User: The target is a nucleotidyltransferase from Rhodospirillales: MGRAQTLAEVIAILKEHEGFFRGKGITRLAVFGSIARGDARSDSDVDLVIDVDPEAKFSLLTLCGVQNGASDLLGREVDLVMRRSVKPGILPAIERDEADVFRA

The starting design is a 72-residue minibinder: SNEFGDSAAEFDYKTRIQLRIMKKNGISISEIEEAQEDMRKEIAAMPEDDPELNSKRVELEVLKIVRKILLQ

Folding the sequences together gives this model.
């Protein structure tokens, strides 16, 4: 079965593992990009944006671990970005398209 | 499939993925160096029979190579 995952399928998988993400200090997780717009191909990367509790210890190692964990859960490459790292010029486009998995 | 090359290919893949995430998130060289040090401490504290020990060592080596590439 090689069909593309839908937005609903991606959200369901990630939501089922909400505890993993929250345990890393993530307060909001959302899908954006081609999956969220509904124009993904079967081999498209999954674009994820996260908000991190400013009090959490969230290192580069934590970021890489979240990306790897999400990729393992979905069986696809994940492009993970922290919302605080998104350039102001492109943030509105992400916010327009994004679909929440969870938020604080 | 070329079995002897799977580890090298996986290592190259992990390196490429880490480079992408670091560039996308604006990760500095100093943040990479802090991560290397934290990982060295973690590895030093792991029991010799920890099943994740080899995996952690590979992660550290990937991080070293990523730092070298970003310094070029």
């Amino acid at each position: 079965m090689g069909r593309a995952q839908t937005l609903a399928e991606v959200i369901a998988i990630l939501k089922e593992h909400e505890g993993f993400f929250r345990g890393k200090g993530i307060t909001r997780l959302a899908v954006f990009g081609s999956i969220a717009r509904g124009d993904a191909r079967s081999d498209s990367d999954v674009d994820l944006v996260i908000d991190v509790d400013p009090e959490a210890k969230f290192s580069l190692l934590t970021l890489c671990g979240v990306q790897n964990g999400a990729s393992d859960l979905l069986g696809r490459e994940v492009d993970l970005v922290m919302r605080r790292s998104v350039k102001p010029g492109i943030l509105p486009a992400i916010e327009r398209d994004e679909a929440d998995v969870f938020r604080a | 499939s070329n079995e002897f090359g799977d580890s090298a290919a996986e290592f190259d893949y992990k390196t490429r993925i880490q480079l992408r995430i670091m560039k996308k998130n604006g990760i500095s060289i100093s943040e990479i160096e802090e991560a290397q040090e934290d990982m060295r401490k973690e590895i030093a504290a792991m029991p010799e029979d920890d099943p994740e020990l080899n995996s952690k060592r590979v992660e550290l080596e990937v991080l070293k190579i990523v730092r070298k590439i970003l310094l070029q």

Where do they meet?

Reply: The site pairs a hydrophobic patch, around target Leu60, Leu61, Leu63 and Cys64, with the acidic Asp45, Glu77 and Asp79. The binder's first two helices cover the patch, while its Arg20 faces the acids and its Asn25 hydrogen bonds to the backbone of a target strand. All structures and binding effects here are computed and would need experiments to confirm them. Each design is built on and compared with the best so far, called the reference.

User: Gain, loss or no change from isoleucine in place of binder Ala35?

Reply: A large predicted loss. Ala35, in the second helix, rests against target Leu60 and Leu61, and with isoleucine the binder has no reliable placement. The space probably cannot take a bulkier, branched side chain.

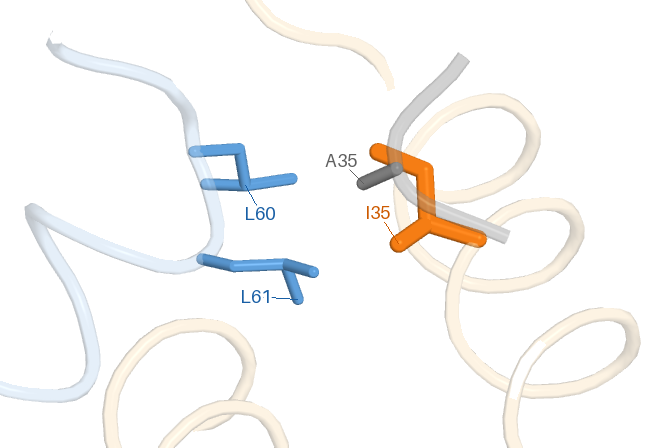
Isoleucine in place of Ala35, overlaid on the reference pose near target Leu60 and Leu61, with the old side chain gray, the new orange and target residues blue. Throughout, dashed lines are the polar contacts of just the one model drawn; a bond that most other predictions lack is treated as absent in the text.

User: Quick check on histidine in place of the binder's own Leu63: gain, loss or wash?

Reply: A heavy loss is predicted. This third-helix leucine only grazes target Leu60 and Leu61, yet histidine leaves no convincing complex. So little contact hardly explains that; perhaps the leucine helps hold the binder's helices together.

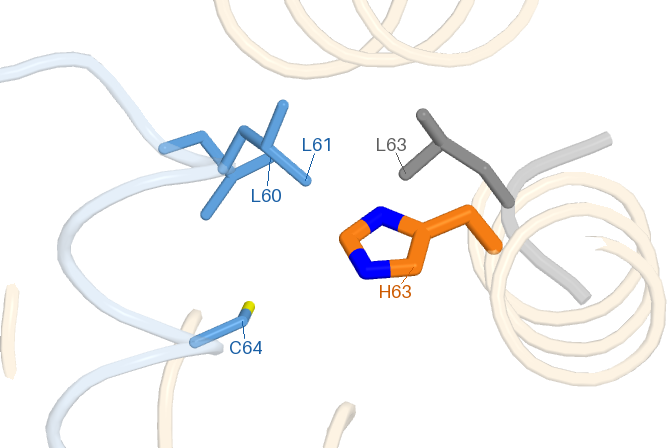
Histidine in place of binder Leu63, with target Leu60, Leu61 and Cys64.

User: Would skipping tyrosine in place of binder Arg20 mean missing a better binder?

Reply: No, predicted binding declines sharply. From the first helix, Arg20 forms salt bridges with target Asp45, Glu77 and Asp79. Tyrosine offers them no positive charge, which may be why the binding mode becomes uncertain.

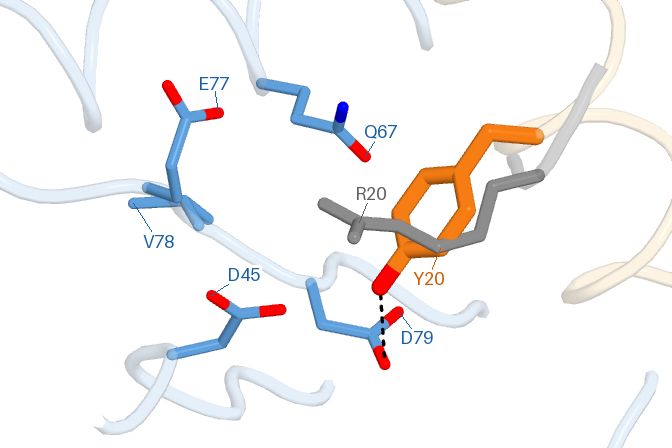
Tyrosine in place of Arg20, with target Asp45, Glu77 and Asp79.

User: How would arginine in place of binder Ile17 change engagement with the target?

Reply: It strengthens predicted engagement, and this design becomes the reference. Ile17, in the first helix, only brushes target Gln67 and Glu77, whereas arginine hydrogen bonds to target Asn68. A long polar side chain seems to suit this spot, although binder Gln18 loses contact with target Cys64.

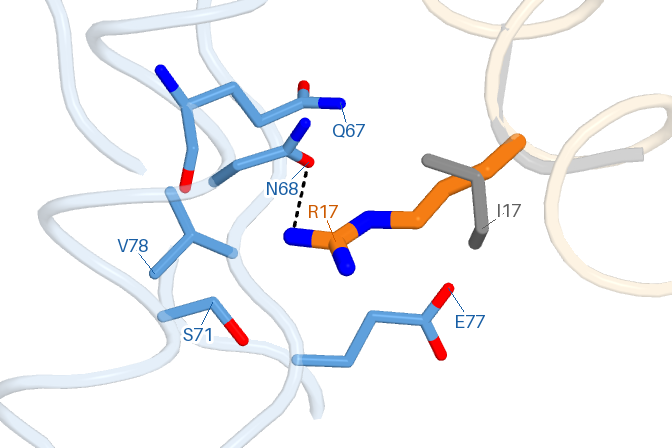
Arginine in place of Ile17, with target Gln67, Asn68 and Glu77.

User: Evaluate the effect on affinity of lysine in place of binder Arg20, with aspartate in place of Pro51.

Reply: No discernible effect is predicted, so the reference stays. Lysine keeps the salt bridges that Arg20 now makes with target Asp45 and Asp79, and also lies against the latter. Binder position 51, in a loop, has no lasting target contact either way. Keeping the charge plausibly preserves the interface.

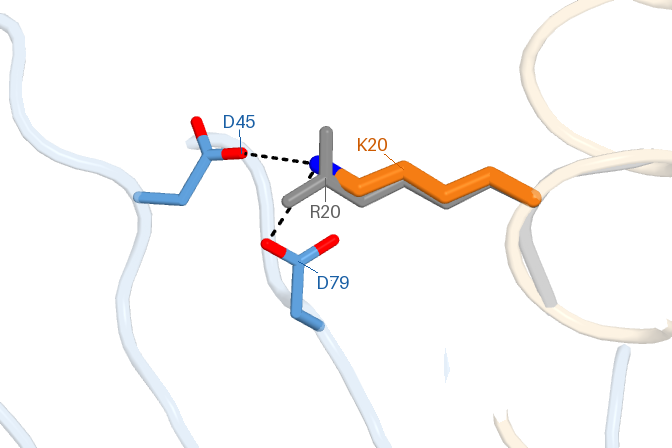
Lysine in place of Arg20, with target Asp45 and Asp79.

User: Gain, loss or no change from phenylalanine in place of binder Ile21?

Reply: A large computed loss. Ile21, in the first helix, nestles against target Leu63, Cys64 and Gln67. Phenylalanine is also hydrophobic, but gives no dependable complex, suggesting that its rigid ring fits poorly in this design.

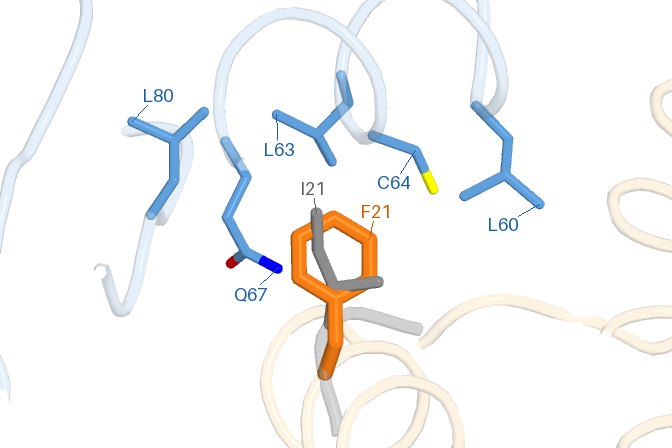
Phenylalanine in place of Ile21, with target Leu63, Cys64 and Gln67.

User: Quick check on lysine in place of binder Arg17, with tyrosine in place of Asn25: gain, loss or wash?

Reply: A severe predicted loss, with no trustworthy bound structure. In the reference, Arg17 bonds to target Asn68. Asn25, in the first helix, touches target Leu63, Val81 and Met82, hydrogen bonds to the backbone of Leu80 and Met82, and bonds to Ser85 through its own backbone. Tyrosine is unlikely to reproduce that network, though either mutation could be responsible.

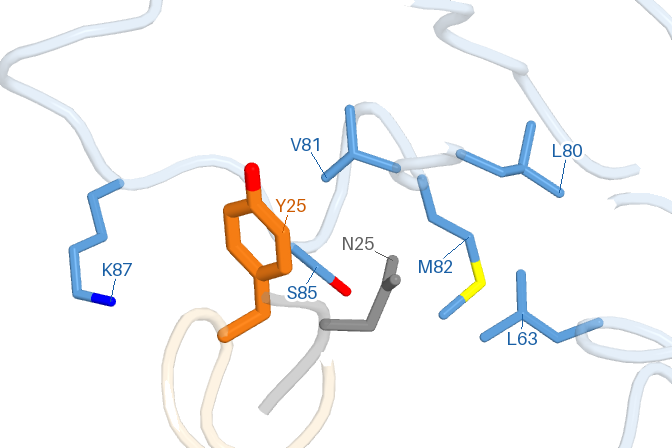
Tyrosine in place of Asn25, overlaid on the reference pose, with target Leu80, Val81, Met82 and Ser85.

User: Would leaving out tryptophan in place of binder Arg20 cost me a better binder?

Reply: No, binding is expected to fall steeply. Tryptophan cannot replace the salt bridges to target Asp45 and Asp79, and no clear placement emerges. As with tyrosine, lost charge and added bulk are both plausible causes.

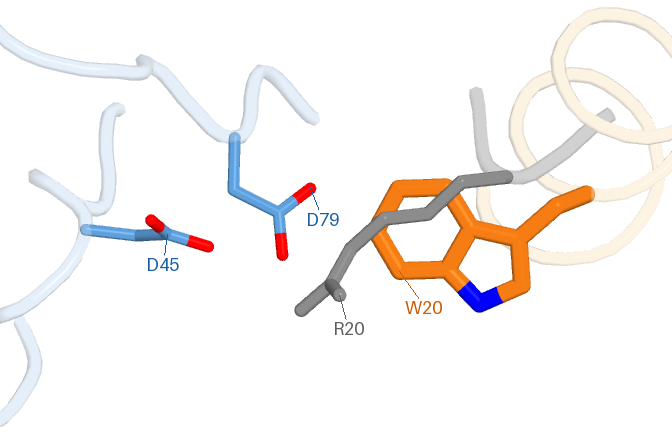
Tryptophan in place of Arg20, with target Asp45 and Asp79.

User: How would methionine in place of binder Arg17 change engagement?

Reply: It greatly weakens modelled engagement. The hydrogen bond to target Asn68 gives way to faint contact with Gln67, Glu77 and Val78, and binder Lys24 comes off target Val81. Length without a charged tip appears insufficient.

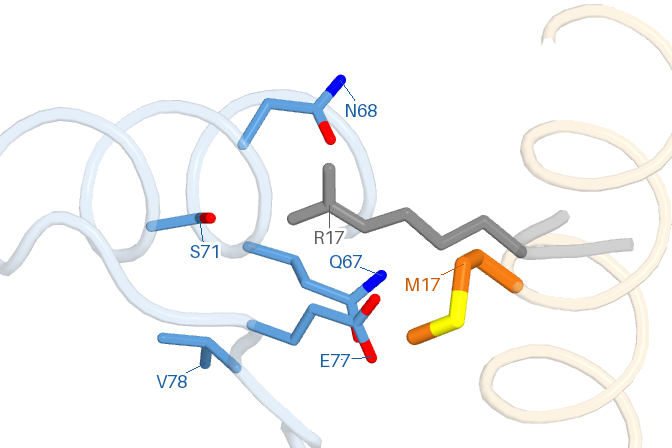
Methionine in place of Arg17, with target Gln67, Asn68, Glu77 and Val78.

User: Evaluate the effect on affinity of phenylalanine in place of binder Arg17.

Reply: Predicted affinity decreases sharply. The ring cannot make arginine's hydrogen bond to target Asn68, and the binder's position becomes uncertain. These polar surroundings probably offer little to a hydrophobic ring.

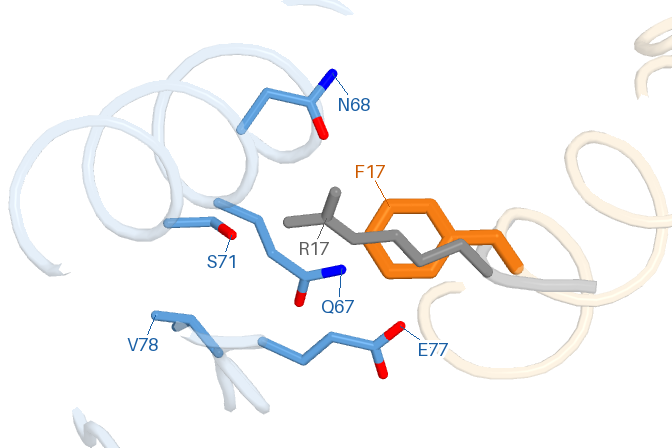
Phenylalanine in place of Arg17, with target Gln67, Asn68 and Glu77.

User: Gain, loss or no change from threonine in place of binder Ile21, with glutamate in place of Asn25?

Reply: A large predicted loss, leaving no credible complex. Threonine offers less hydrophobic surface to target Leu63 and Cys64, while glutamate lacks the amide that lets asparagine donate a hydrogen bond to the target backbone. Either or both could matter.

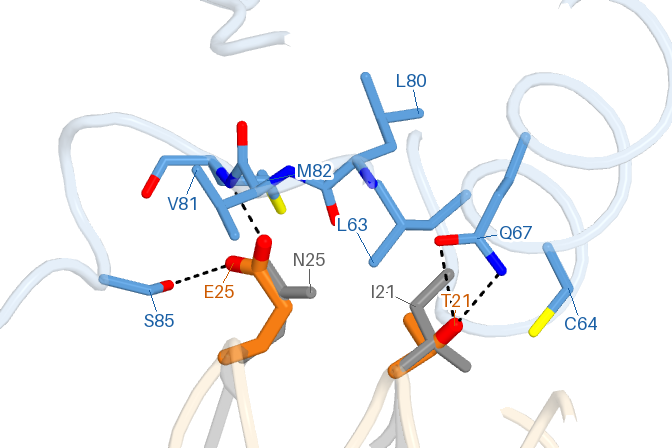
Glutamate in place of Asn25 and threonine in place of Ile21, with target Leu63, Cys64, Leu80 and Met82.

User: Quick check on histidine in place of binder Glu59: gain, loss or wash?

Reply: A large predicted gain, making this design the reference. Glu59, in the third helix, has no stable contact with the target, whereas histidine settles against target Cys64. A mostly neutral ring probably suits the hydrophobic patch better than a carboxylate.

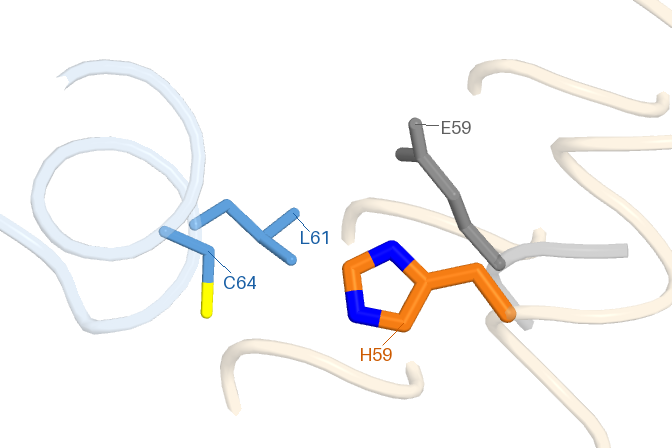
Histidine in place of Glu59, with target Leu61 and Cys64.

User: Would skipping valine in place of binder His59 mean missing a better binder?

Reply: No, computed binding declines. Valine gives up the contact with target Cys64 and only skims Leu61. It seems too short, so hydrophobicity alone is probably not enough here.

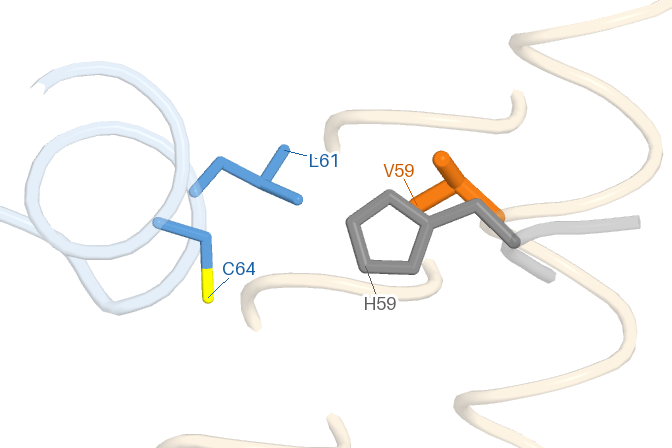
Valine in place of His59, with target Leu61 and Cys64.

User: How would asparagine in place of binder Arg17, with tryptophan in place of neighboring Gln18, change engagement?

Reply: It greatly weakens predicted engagement. In the current reference, Arg17 forms salt bridges with target Asp45, Glu77 and Asp79 and bonds to the backbone of Val78; asparagine instead hydrogen bonds to target Gln67. Tryptophan leans on target Cys64, which Gln18 only grazes, while binder His59 loses that contact. Binder Ile21 gains contact with target Leu80, and binder Lys24 a salt bridge with target Asp79, apparently without compensating. The two mutations' effects cannot be separated.

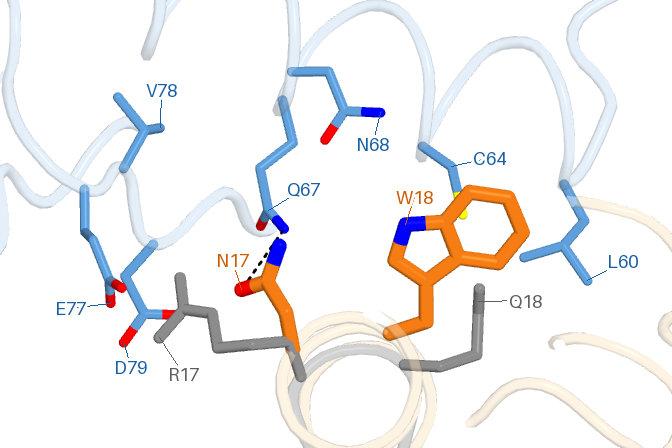
Asparagine in place of Arg17 and tryptophan in place of Gln18, with target Cys64, Gln67, Glu77 and Asp79.

User: Evaluate the effect on affinity of glutamine in place of binder Arg20, with alanine in place of His59.

Reply: Expected affinity decreases greatly. Glutamine trades a salt bridge with target Asp79 for a glancing touch, and alanine no longer reaches target Cys64. Both losses may contribute, despite added contact between binder Tyr13 and target Glu77.

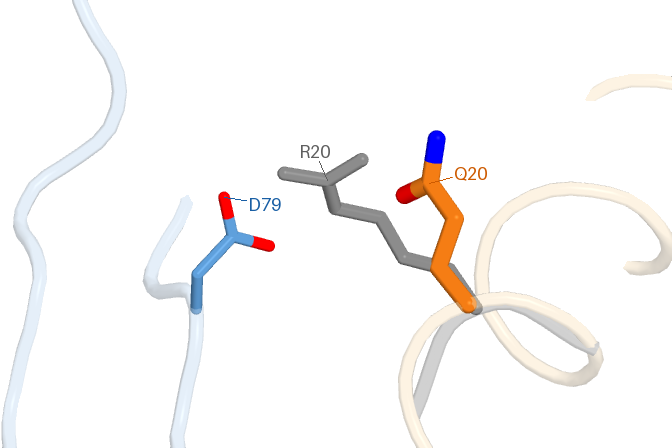
Glutamine in place of Arg20, with target Asp79.

User: Gain, loss or no change from leucine in place of binder Met39?

Reply: A predicted gain, carried forward into the reference. Both side chains reach from the second helix to target Leu61, and binder Arg17 now also presses against target Glu77. The contacts do not clearly explain the gain; the less flexible leucine may fit more snugly.

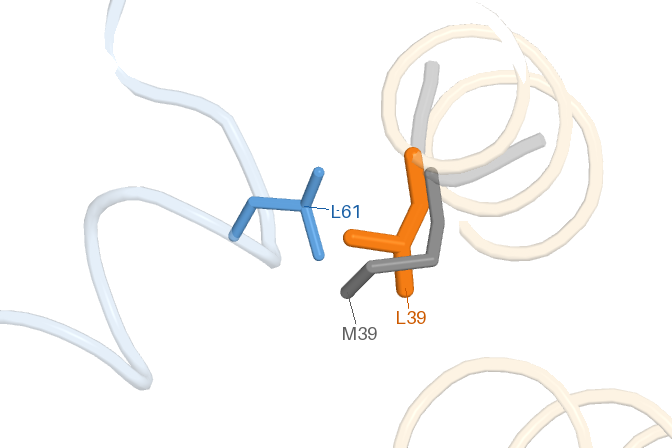
Leucine in place of Met39, with target Leu61.

User: Quick check on leucine in place of binder Ile21, with isoleucine in place of Met22: gain, loss or wash?

Reply: A computed gain, and both mutations join the reference. Leu21 keeps the contacts with target Leu63, Cys64 and Gln67 and adds Leu80. Next along the first helix, Ile22 meets target Leu60 as methionine does. The added contact may help, but neither mutation can take the credit alone.

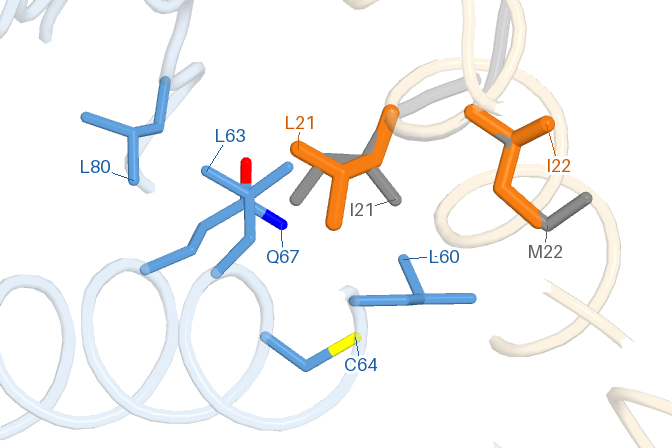
Leucine in place of Ile21 and isoleucine in place of Met22, with target Leu60, Leu63, Cys64 and Leu80.

User: Would passing over lysine in place of binder Arg20, by itself, mean missing a better binder?

Reply: No, it is predicted to bind about the same, so arginine stays. Lysine keeps the salt bridge to target Asp79 but not the one to Asp45, suggesting that a positive charge near Asp79 is what matters most here.

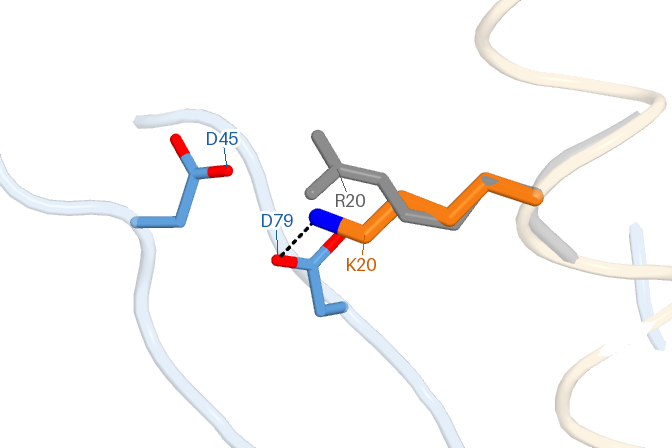
Lysine in place of Arg20, with target Asp45 and Asp79.

User: How would tryptophan in place of binder Arg17, with phenylalanine in place of Leu21, change engagement?

Reply: It weakens predicted engagement. Tryptophan loses the salt bridges to target Asp45 and Glu77 and the bond to the Val78 backbone, making only light contact nearby. Phenylalanine keeps leucine's partners and adds target Leu60, so the ring can be accommodated in this design. Losing arginine is a plausible cause, though it is not isolated here.

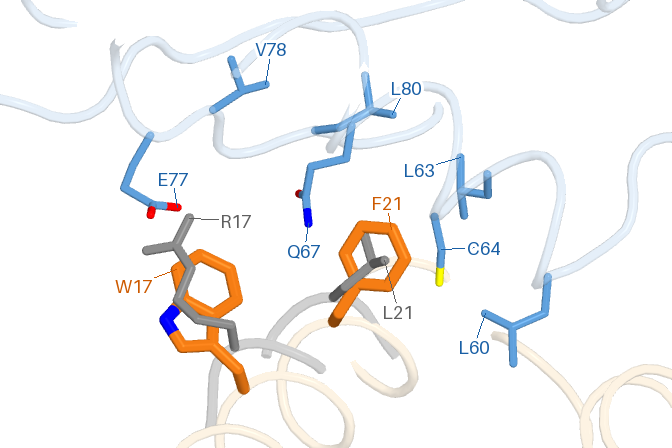
Phenylalanine in place of Leu21 and tryptophan in place of Arg17, with target Leu60, Leu63, Glu77 and Val78.

User: Which design comes out best overall?

Reply: The one carrying Arg17, Leu21, Ile22, Leu39 and His59. It is predicted to bind far better than the starting design, with a confidently modelled interface. Its sequence is: SNEFGDSAAEFDYKTRRQLRLIKKNGISISEIEEAQEDLRKEIAAMPEDDPELNSKRVHLEVLKIVRKILLQ

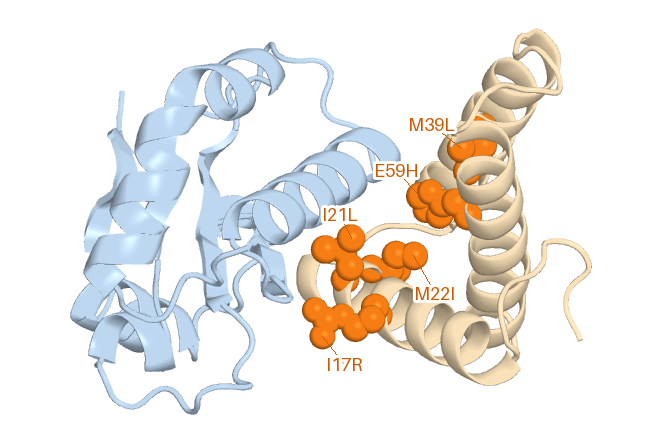
The whole final complex, with the target pale blue, the binder pale orange and side chains that differ from the start as orange spheres.

User: What does this target want from a binder?

Reply: The predictions favor positive charge facing target Asp45, Glu77 and Asp79: arginine at binder position 17 and arginine or lysine at 20, supported by Lys24. They also favor keeping binder Asn25 against the target strand, though its replacements appear only alongside other mutations.

Over the hydrophobic patch, they favor the pairing of binder Leu21 and Ile22, a small alanine at 35, leucine at 39, and histidine at 59 to reach target Cys64. The binder's own Leu63 also seems worth keeping. They argue against uncharged replacements at 17 and 20, branched bulk at 35, and glutamate or a short side chain at 59, and they make phenylalanine at 21 a risk that appears to depend on the surrounding design.